# Minibinder design against a Saccharospirillaceae heme-degrading domain-containing protein

The surface covered by the binder spanned helices, loops and a stretch of strand, mixing exposed aromatic and aliphatic side chains with lysines and arginines. It belonged to a heme-degrading domain-containing protein from Saccharospirillaceae, and the sequence used may be a single domain of that protein.

Target sequence: MNPDIVSLDTLLKQESDLQFTQFDHTTGWALGELLHQRALQKQVALVIEVFAFQQVIYRVATAGAQPEQHHWVERKRASVLRFGHSTYFLGQSHAARGKVFEEKDYIDARVYAGHGGGFPLRLRNMGVIGAVTVSGLPQEEDHQWVVDALTTLLG

Starting binder, 66 residues: HIETYLDDDDLIVFIEAERLVTQAVVDRIARAYKAEQRAKGRPGWVDVYVKLPNGFNLPKILEPSQ

In silico complex, binder last:
Amino acid sequence: MNPDIVSLDTLLKQESDLQFTQFDHTTGWALGELLHQRALQKQVALVIEVFAFQQVIYRVATAGAQPEQHHWVERKRASVLRFGHSTYFLGQSHAARGKVFEEKDYIDARVYAGHGGGFPLRLRNMGVIGAVTVSGLPQEEDHQWVVDALTTLLG
Amino acid sequence: HIETYLDDDDLIVFIEAERLVTQAVVDRIARAYKAEQRAKGRPGWVDVYVKLPNGFNLPKILEPSQ
């Protein structure tokens, strides 16, 4: 079932709830592995990336992934790192104003994306240190895949 | 250092901080901009994005009702 509209408060609560008390390369690898193995199990074509501390910790493409999805991952990552929110929230918060995120004067649409699938890696009390990003499904599902993986890892 | 954009009644502020600050400081900055916008008759969104010297960021977005 695909919800037609997710509330902005719900998206912000996800970001508030899904924070790390600690994060290192092992944590980032575990997150990437969780998403990767789930994609293999469900036979989903995805590009998956975990980026933190200014470096790629995990990057994989499963069978069926397309080159364009790598570009989506990079653009979603850039948005999370610049704006500190999930890419679904960025798109939806602008839609709530009657605007399109990628059309703003200060947004280079070749570099940034406001579509679901990118999510901030946030250290409690310190801020956003990186991004976990997927591309390959409808944006609502890309977003939910990331939320579900974080929920499992932090749960 | 500070860049601002006005889109209708919405204010978007980018700040490159020269020192580390907390989320509480960013929240206070956003509320100050919100109060200023309301005093100018602009009851729109206020988006504040603070980039810290270490590359981390601290966002705060206030909706028209906030």

All structures and binding changes described here were computed, and none was checked by measurement. Each variant was compared with the baseline, meaning the best design up to that point.

## 1. Leu58Phe

Binder Leu58, in the fourth strand, only grazed target Met126 and Gly127. With phenylalanine there, the design was predicted to bind about as tightly as before, and the baseline was unchanged. The ring packed against both residues, and binder Phe56 gained contact with target Phe53, but the extra packing brought no clear benefit.

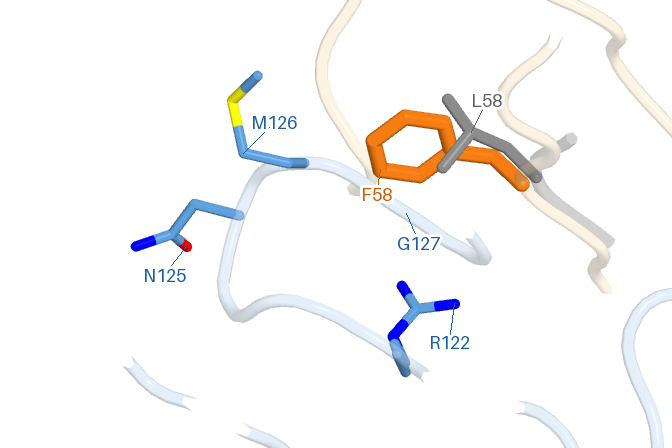
Leu58Phe beside target Arg122, Asn125, Met126 and Gly127, with the old side chain in gray, the new one in orange and target residues in blue. These views use one predicted model apiece and draw its polar contacts as dashes; only those that persist from model to model count as bonds in the text.

## 2. Thr4Ile

Thr4, in the binder's first strand, had no consistent contact with the target. The isoleucine variant was predicted to bind more tightly and became the baseline. Ile4 also lacked a consistent contact, so the interface did not explain the gain. Isoleucine suits strands and may have steadied the binder's own fold.

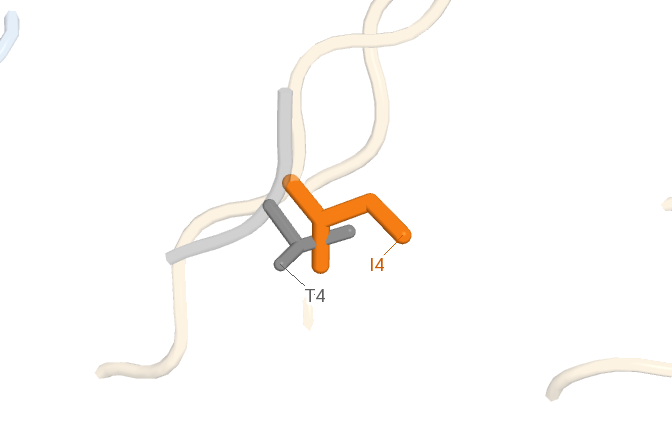
Thr4Ile, with no target residue near enough to be drawn.

## 3. Asp7Glu

Binder Asp7, also in the first strand, formed salt bridges with target Lys99 and Lys104 and packed against Lys104. Lengthening it to glutamate gave a design predicted to bind more weakly, so aspartate stayed. Glu7 kept only the salt bridge to Lys104. The extra methylene probably moved the carboxylate away from the spot where it could engage both lysines.

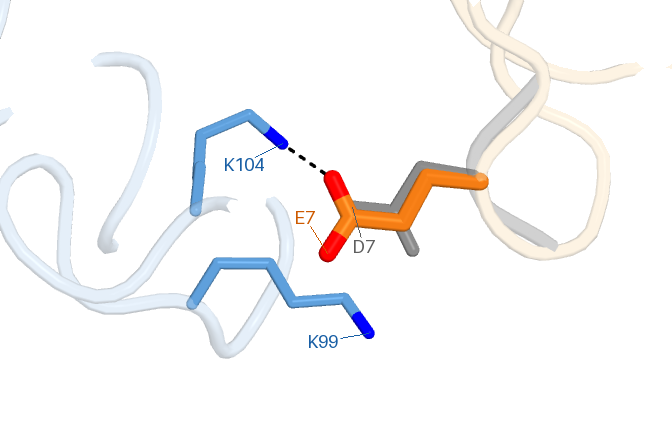
Asp7Glu with target Lys99 and Lys104.

## 4. Asp7Thr

Threonine next replaced the binder aspartate that bridged target Lys99 and Lys104. This variant was predicted to bind much more weakly and was dropped. It had no reliable docked position from which to read contacts. Being neutral, threonine cannot form either salt bridge, which plausibly cost the binder an anchor.

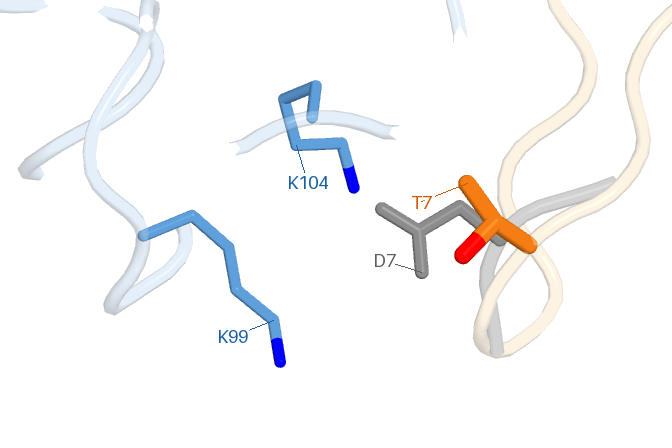
Asp7Thr with target Lys99 and Lys104.

## 5. Phe14Asp

In the binder's second strand, Phe14 packed against target Arg82, Phe83 and Tyr106. Predicted binding became far weaker with aspartate, and the mutation was discarded. The complex could not be modelled with confidence. A small, charged group would be a poor substitute for a ring lying against two aromatic side chains, even with an arginine nearby.

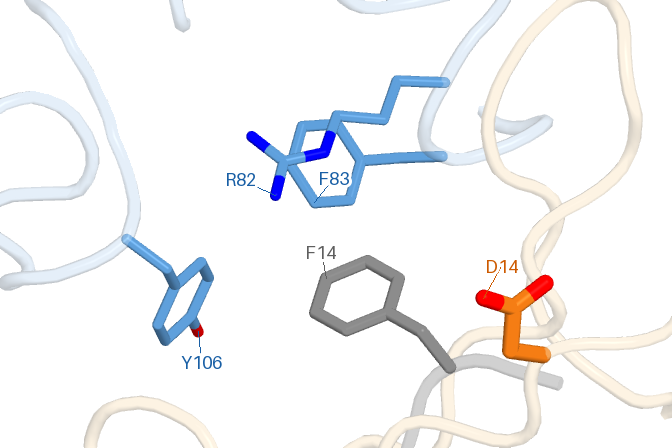
Phe14Asp, laid onto the earlier design's pose, with target Arg82, Phe83 and Tyr106.

## 6. Phe14His

This mutation put a different ring, histidine, where binder Phe14 met target Arg82, Phe83 and Tyr106. It too was predicted to bind much more weakly, and Phe14 remained. Again, no trustworthy binding arrangement emerged. Together with the aspartate result, this suggested that the patch needed a large nonpolar face, which the smaller, polar imidazole could not supply.

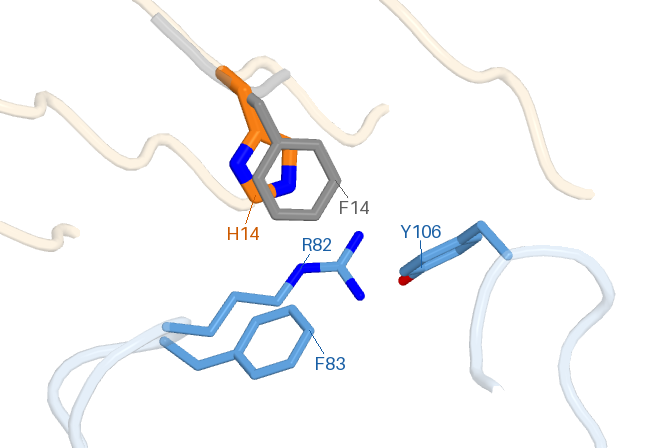
Phe14His with target Arg82, Phe83 and Tyr106.

## 7. Asp7Asn

Asparagine offered nearly the shape of binder Asp7, the partner of target Lys99 and Lys104, without its charge. The variant was predicted to bind far more weakly and was set aside. Asn7 hydrogen-bonded to Lys99 and still packed against Lys104, but both salt bridges were gone. Charge therefore seemed to matter most here: both neutral replacements were very costly, while the longer acid cost less.

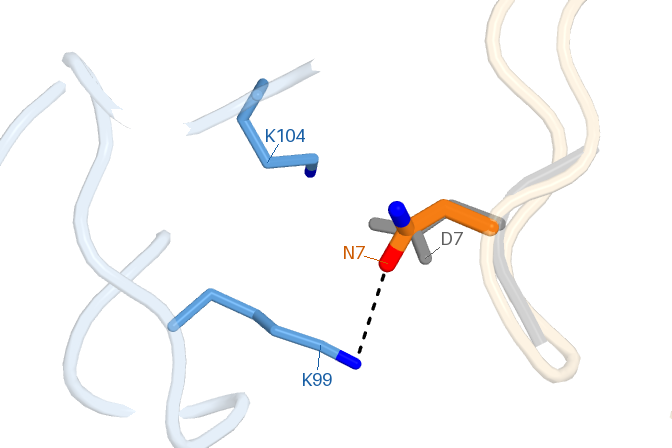
Asp7Asn with target Lys99 and Lys104.

## 8. Pro59Ala

Pro59, in the binder's fourth strand, rested against the target loop at Gly84 and His85. With alanine, the design was predicted to bind more tightly, and the mutation joined Thr4Ile in the baseline. Ala59 only brushed target Phe83 and His85, so added packing was an unlikely cause. Proline restricts the backbone and lacks an amide hydrogen, and a small residue free of those limits may have let the strand settle better.

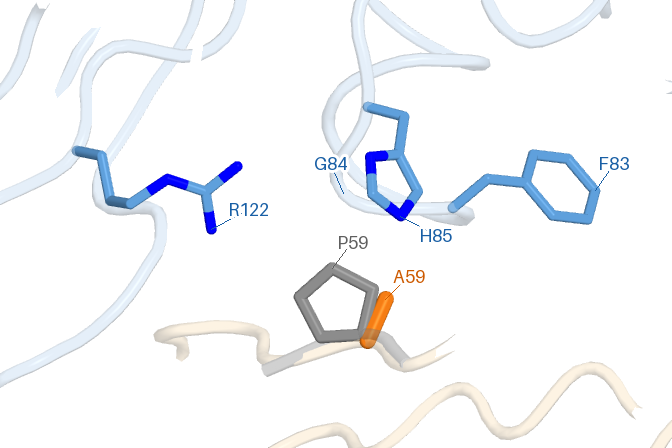
Pro59Ala with target Phe83, Gly84, His85 and Arg122.

## 9. Ile61Leu

Further along that strand, binder Ile61 packed against target His85 and Phe89 in the current baseline. Its isomer leucine was predicted to bind much more weakly and was not kept. Leu61 retained Phe89 but lost His85. Since the two side chains are equal in size, shape was the likely issue: isoleucine branches closer to the backbone, which favors strands and may have fitted this spot better.

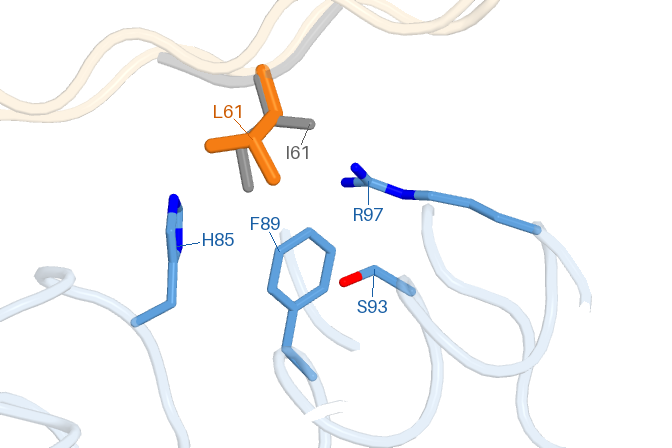
Ile61Leu with target His85, Phe89, Ser93 and Arg97.

## 10. Glu63Lys

Glu63, in a binder loop, sat close to the like charge of target Asp9. Reversing the charge with lysine left predicted binding essentially unchanged, and the baseline kept glutamate. Lys63 did form a salt bridge with Asp9. Ion pairs on flexible, water-exposed loops often contribute little, which may be why replacing an apparent repulsion made no clear difference.

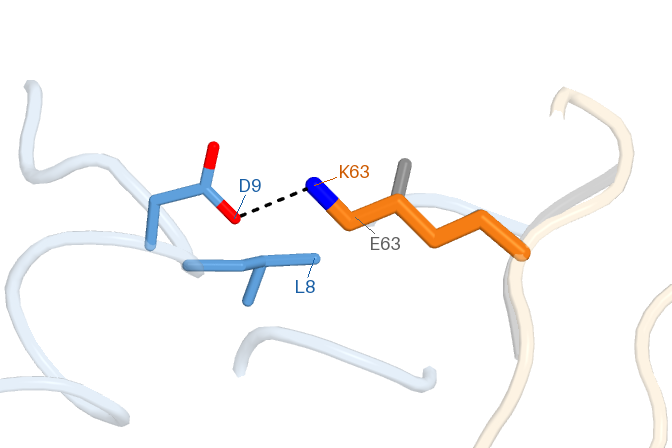
Glu63Lys with target Leu8 and Asp9.

## 11. Tyr5Glu

Binder Tyr5, in the first strand, packed against target Tyr106. The glutamate variant was predicted to bind far more weakly, so tyrosine stayed. Glu5 still lay against Tyr106, but a flexible acid was probably a much poorer partner for that ring than another aromatic side chain.

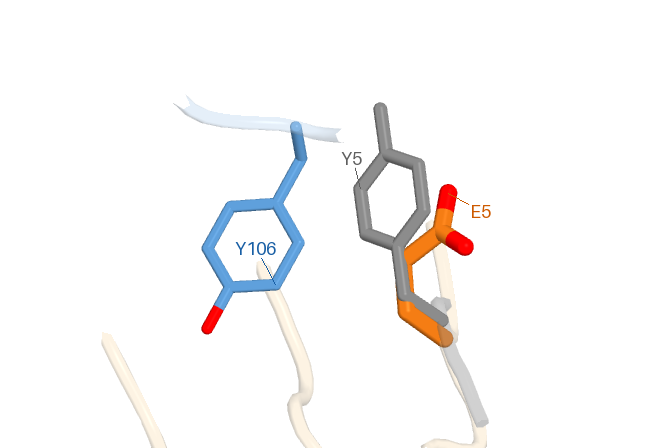
Tyr5Glu with target Tyr106.

## 12. Ala59Asp

Binder Ala59 made only light contact with target Phe83 and His85. Changing it to aspartate produced a design predicted to bind much more weakly, and alanine was retained. Asp59 packed against His85 and hydrogen-bonded to it. That bond may not have repaid the cost of drawing a carboxylate out of water, and aspartate, like the original proline, is poorly suited to strands.

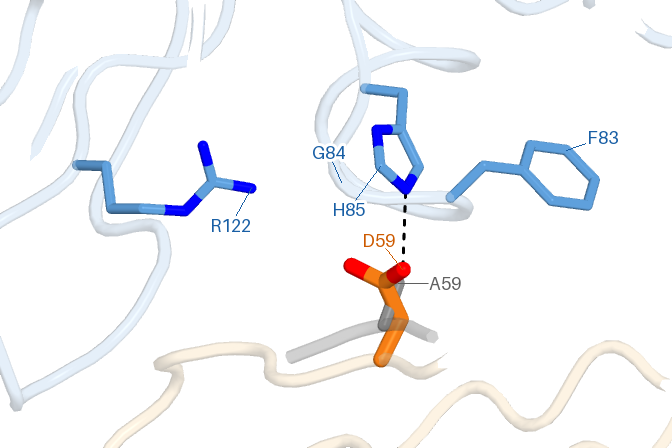
Ala59Asp with target Phe83, Gly84, His85 and Arg122.

## 13. Phe56Trp

Phe56, in the binder's fourth strand, packed against target Met126 and Ile129. Enlarging it to tryptophan made predicted binding far weaker, and the baseline stood. The variant's placement on the target was too uncertain to assign contacts. The indole may have been too bulky, perhaps disturbing the adjacent binder Asn57, which hydrogen-bonded to the backbone of target Leu81 and Val128.

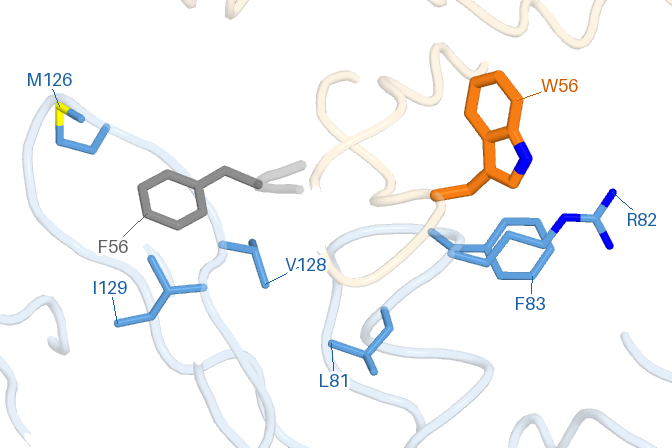
Phe56Trp, laid onto the earlier design's pose, with target Leu81, Arg82, Phe83, Met126, Val128 and Ile129.

## 14. Tyr49Val

In the binder's third strand, Tyr49 packed against target Phe83. The valine variant was predicted to bind more weakly and was not carried forward.

Val49 still touched Phe83, but other contacts shifted. Binder Phe14 lost target Tyr106, and the salt bridge to target Arg97 passed from binder Asp47 to Asp10. Binder Ile12 gained target Phe83, and binder Ile61 gained target Leu12. The smaller side chain may have let the binder slip into a less favorable position.

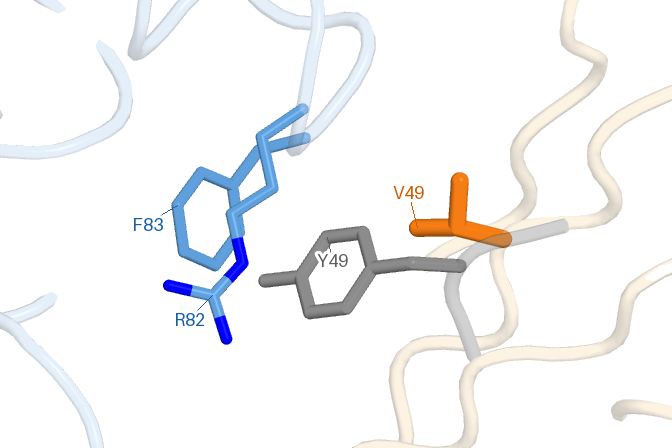
Tyr49Val with target Arg82 and Phe83.

## 15. Glu63Trp

Tryptophan replaced binder Glu63, the loop residue near target Asp9. The resulting design was predicted to bind more weakly, so glutamate stayed. Trp63 packed against target Leu8 and Asp9, and these new contacts did not account for the loss. Given that lysine was tolerated, the loop may have preferred a flexible, polar side chain to a bulky ring.

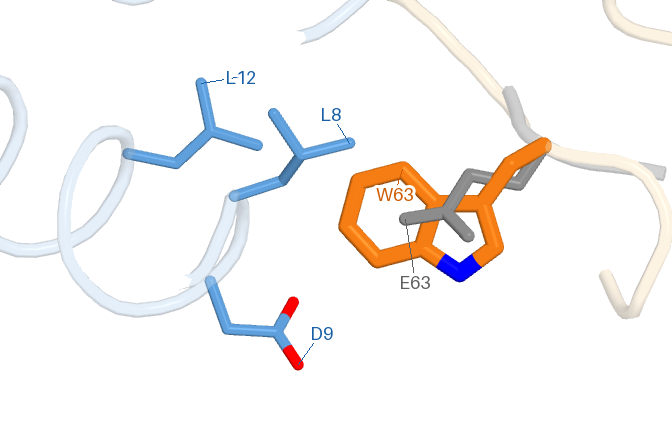
Glu63Trp with target Leu8, Asp9 and Leu12.

## 16. Trp45Arg

From a binder loop, Trp45 packed against the target's helical residues Leu8, Ala96 and Arg97. With arginine, the binder was predicted to bind much more weakly, and the mutation was rejected.

Arg45 only skimmed target Ser93 and Arg97. Binder Asp10 again replaced Asp47 as the partner of Arg97, and binder Glu63 was no longer close to target Asp9. The likely costs were the loss of the indole's broad packing surface and a new positive charge beside Arg97.

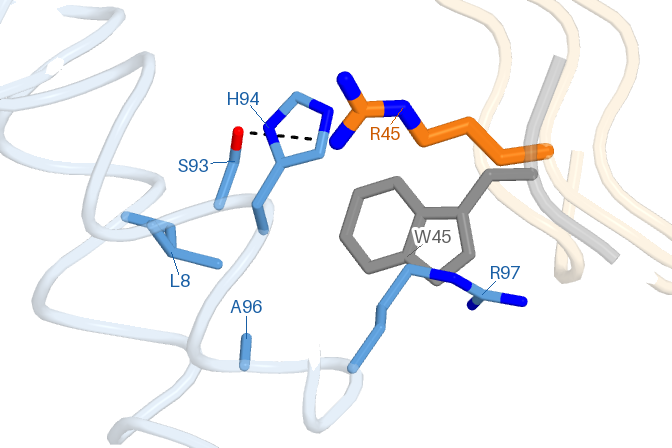
Trp45Arg with target Leu8, Ser93, His94, Ala96 and Arg97.

## 17. Leu58Phe

The mutation from variant 1 was repeated on the baseline carrying Thr4Ile+Pro59Ala, where binder Leu58 still made only slight contact with target Met126 and Gly127. This time the design was predicted to bind more tightly, and it became the baseline.

Phe58 packed against both residues, as it had before, so its contacts did not explain the different outcome. The neighboring Ala59 may have let the strand make better use of the ring, although no variant separated that effect from one of Ile4.

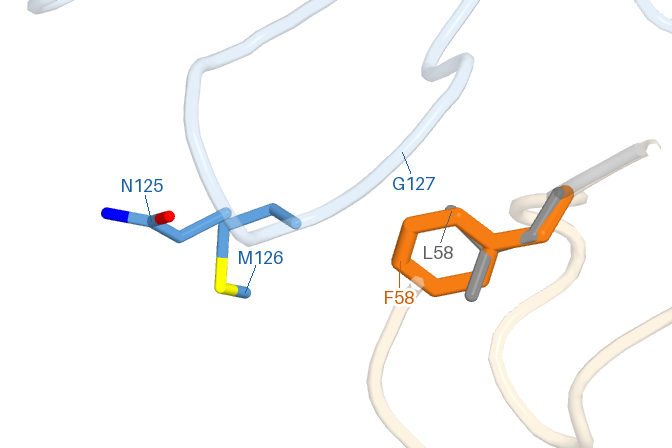
Leu58Phe with target Asn125, Met126 and Gly127.

## The best design

The best design carried Thr4Ile+Leu58Phe+Pro59Ala. It was predicted to bind far more tightly than the starting binder, and its interface was modelled with confidence.

Final sequence: HIEIYLDDDDLIVFIEAERLVTQAVVDRIARAYKAEQRAKGRPGWVDVYVKLPNGFNFAKILEPSQ

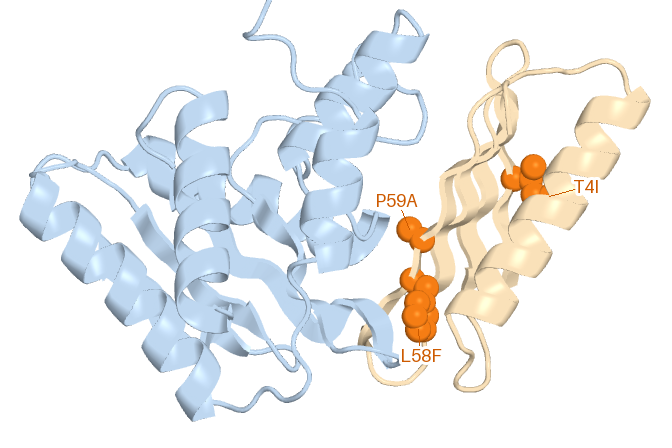
The whole final complex, with the target in pale blue, the binder in pale orange and the side chains that differ from the start as orange spheres.

## What the target wanted from a binder

The predictions favored aromatic side chains on the target's Arg82, Phe83 and Tyr106 patch, supplied by binder Tyr5, Phe14 and Tyr49. They also favored binder Trp45 against target Ala96 and Arg97, and a short acid, binder Asp7, between target Lys99 and Lys104. Binder Ile12, Asp8 and Asp47 contacted target Tyr106, Lys99 and Arg97 respectively, but were never varied.

Along the binder's fourth strand, the predictions favored Phe56 against target Phe53, Met126, Val128 and Ile129, and Ile61 against target Phe89. Between them, the backbone hydrogen bonds made by the untested Asn57 persisted, and alanine was preferred at binder position 59. Phe58, against target Met126 and Gly127, helped only once Ala59 and Ile4 were present.

The changes to avoid, on these predictions, were polar or smaller replacements for the binder's aromatic anchors, neutralizing or lengthening Asp7, an acid at 59, leucine at 61, and tryptophan at 56 or 63. A new salt bridge or hydrogen bond did not by itself signal tighter predicted binding.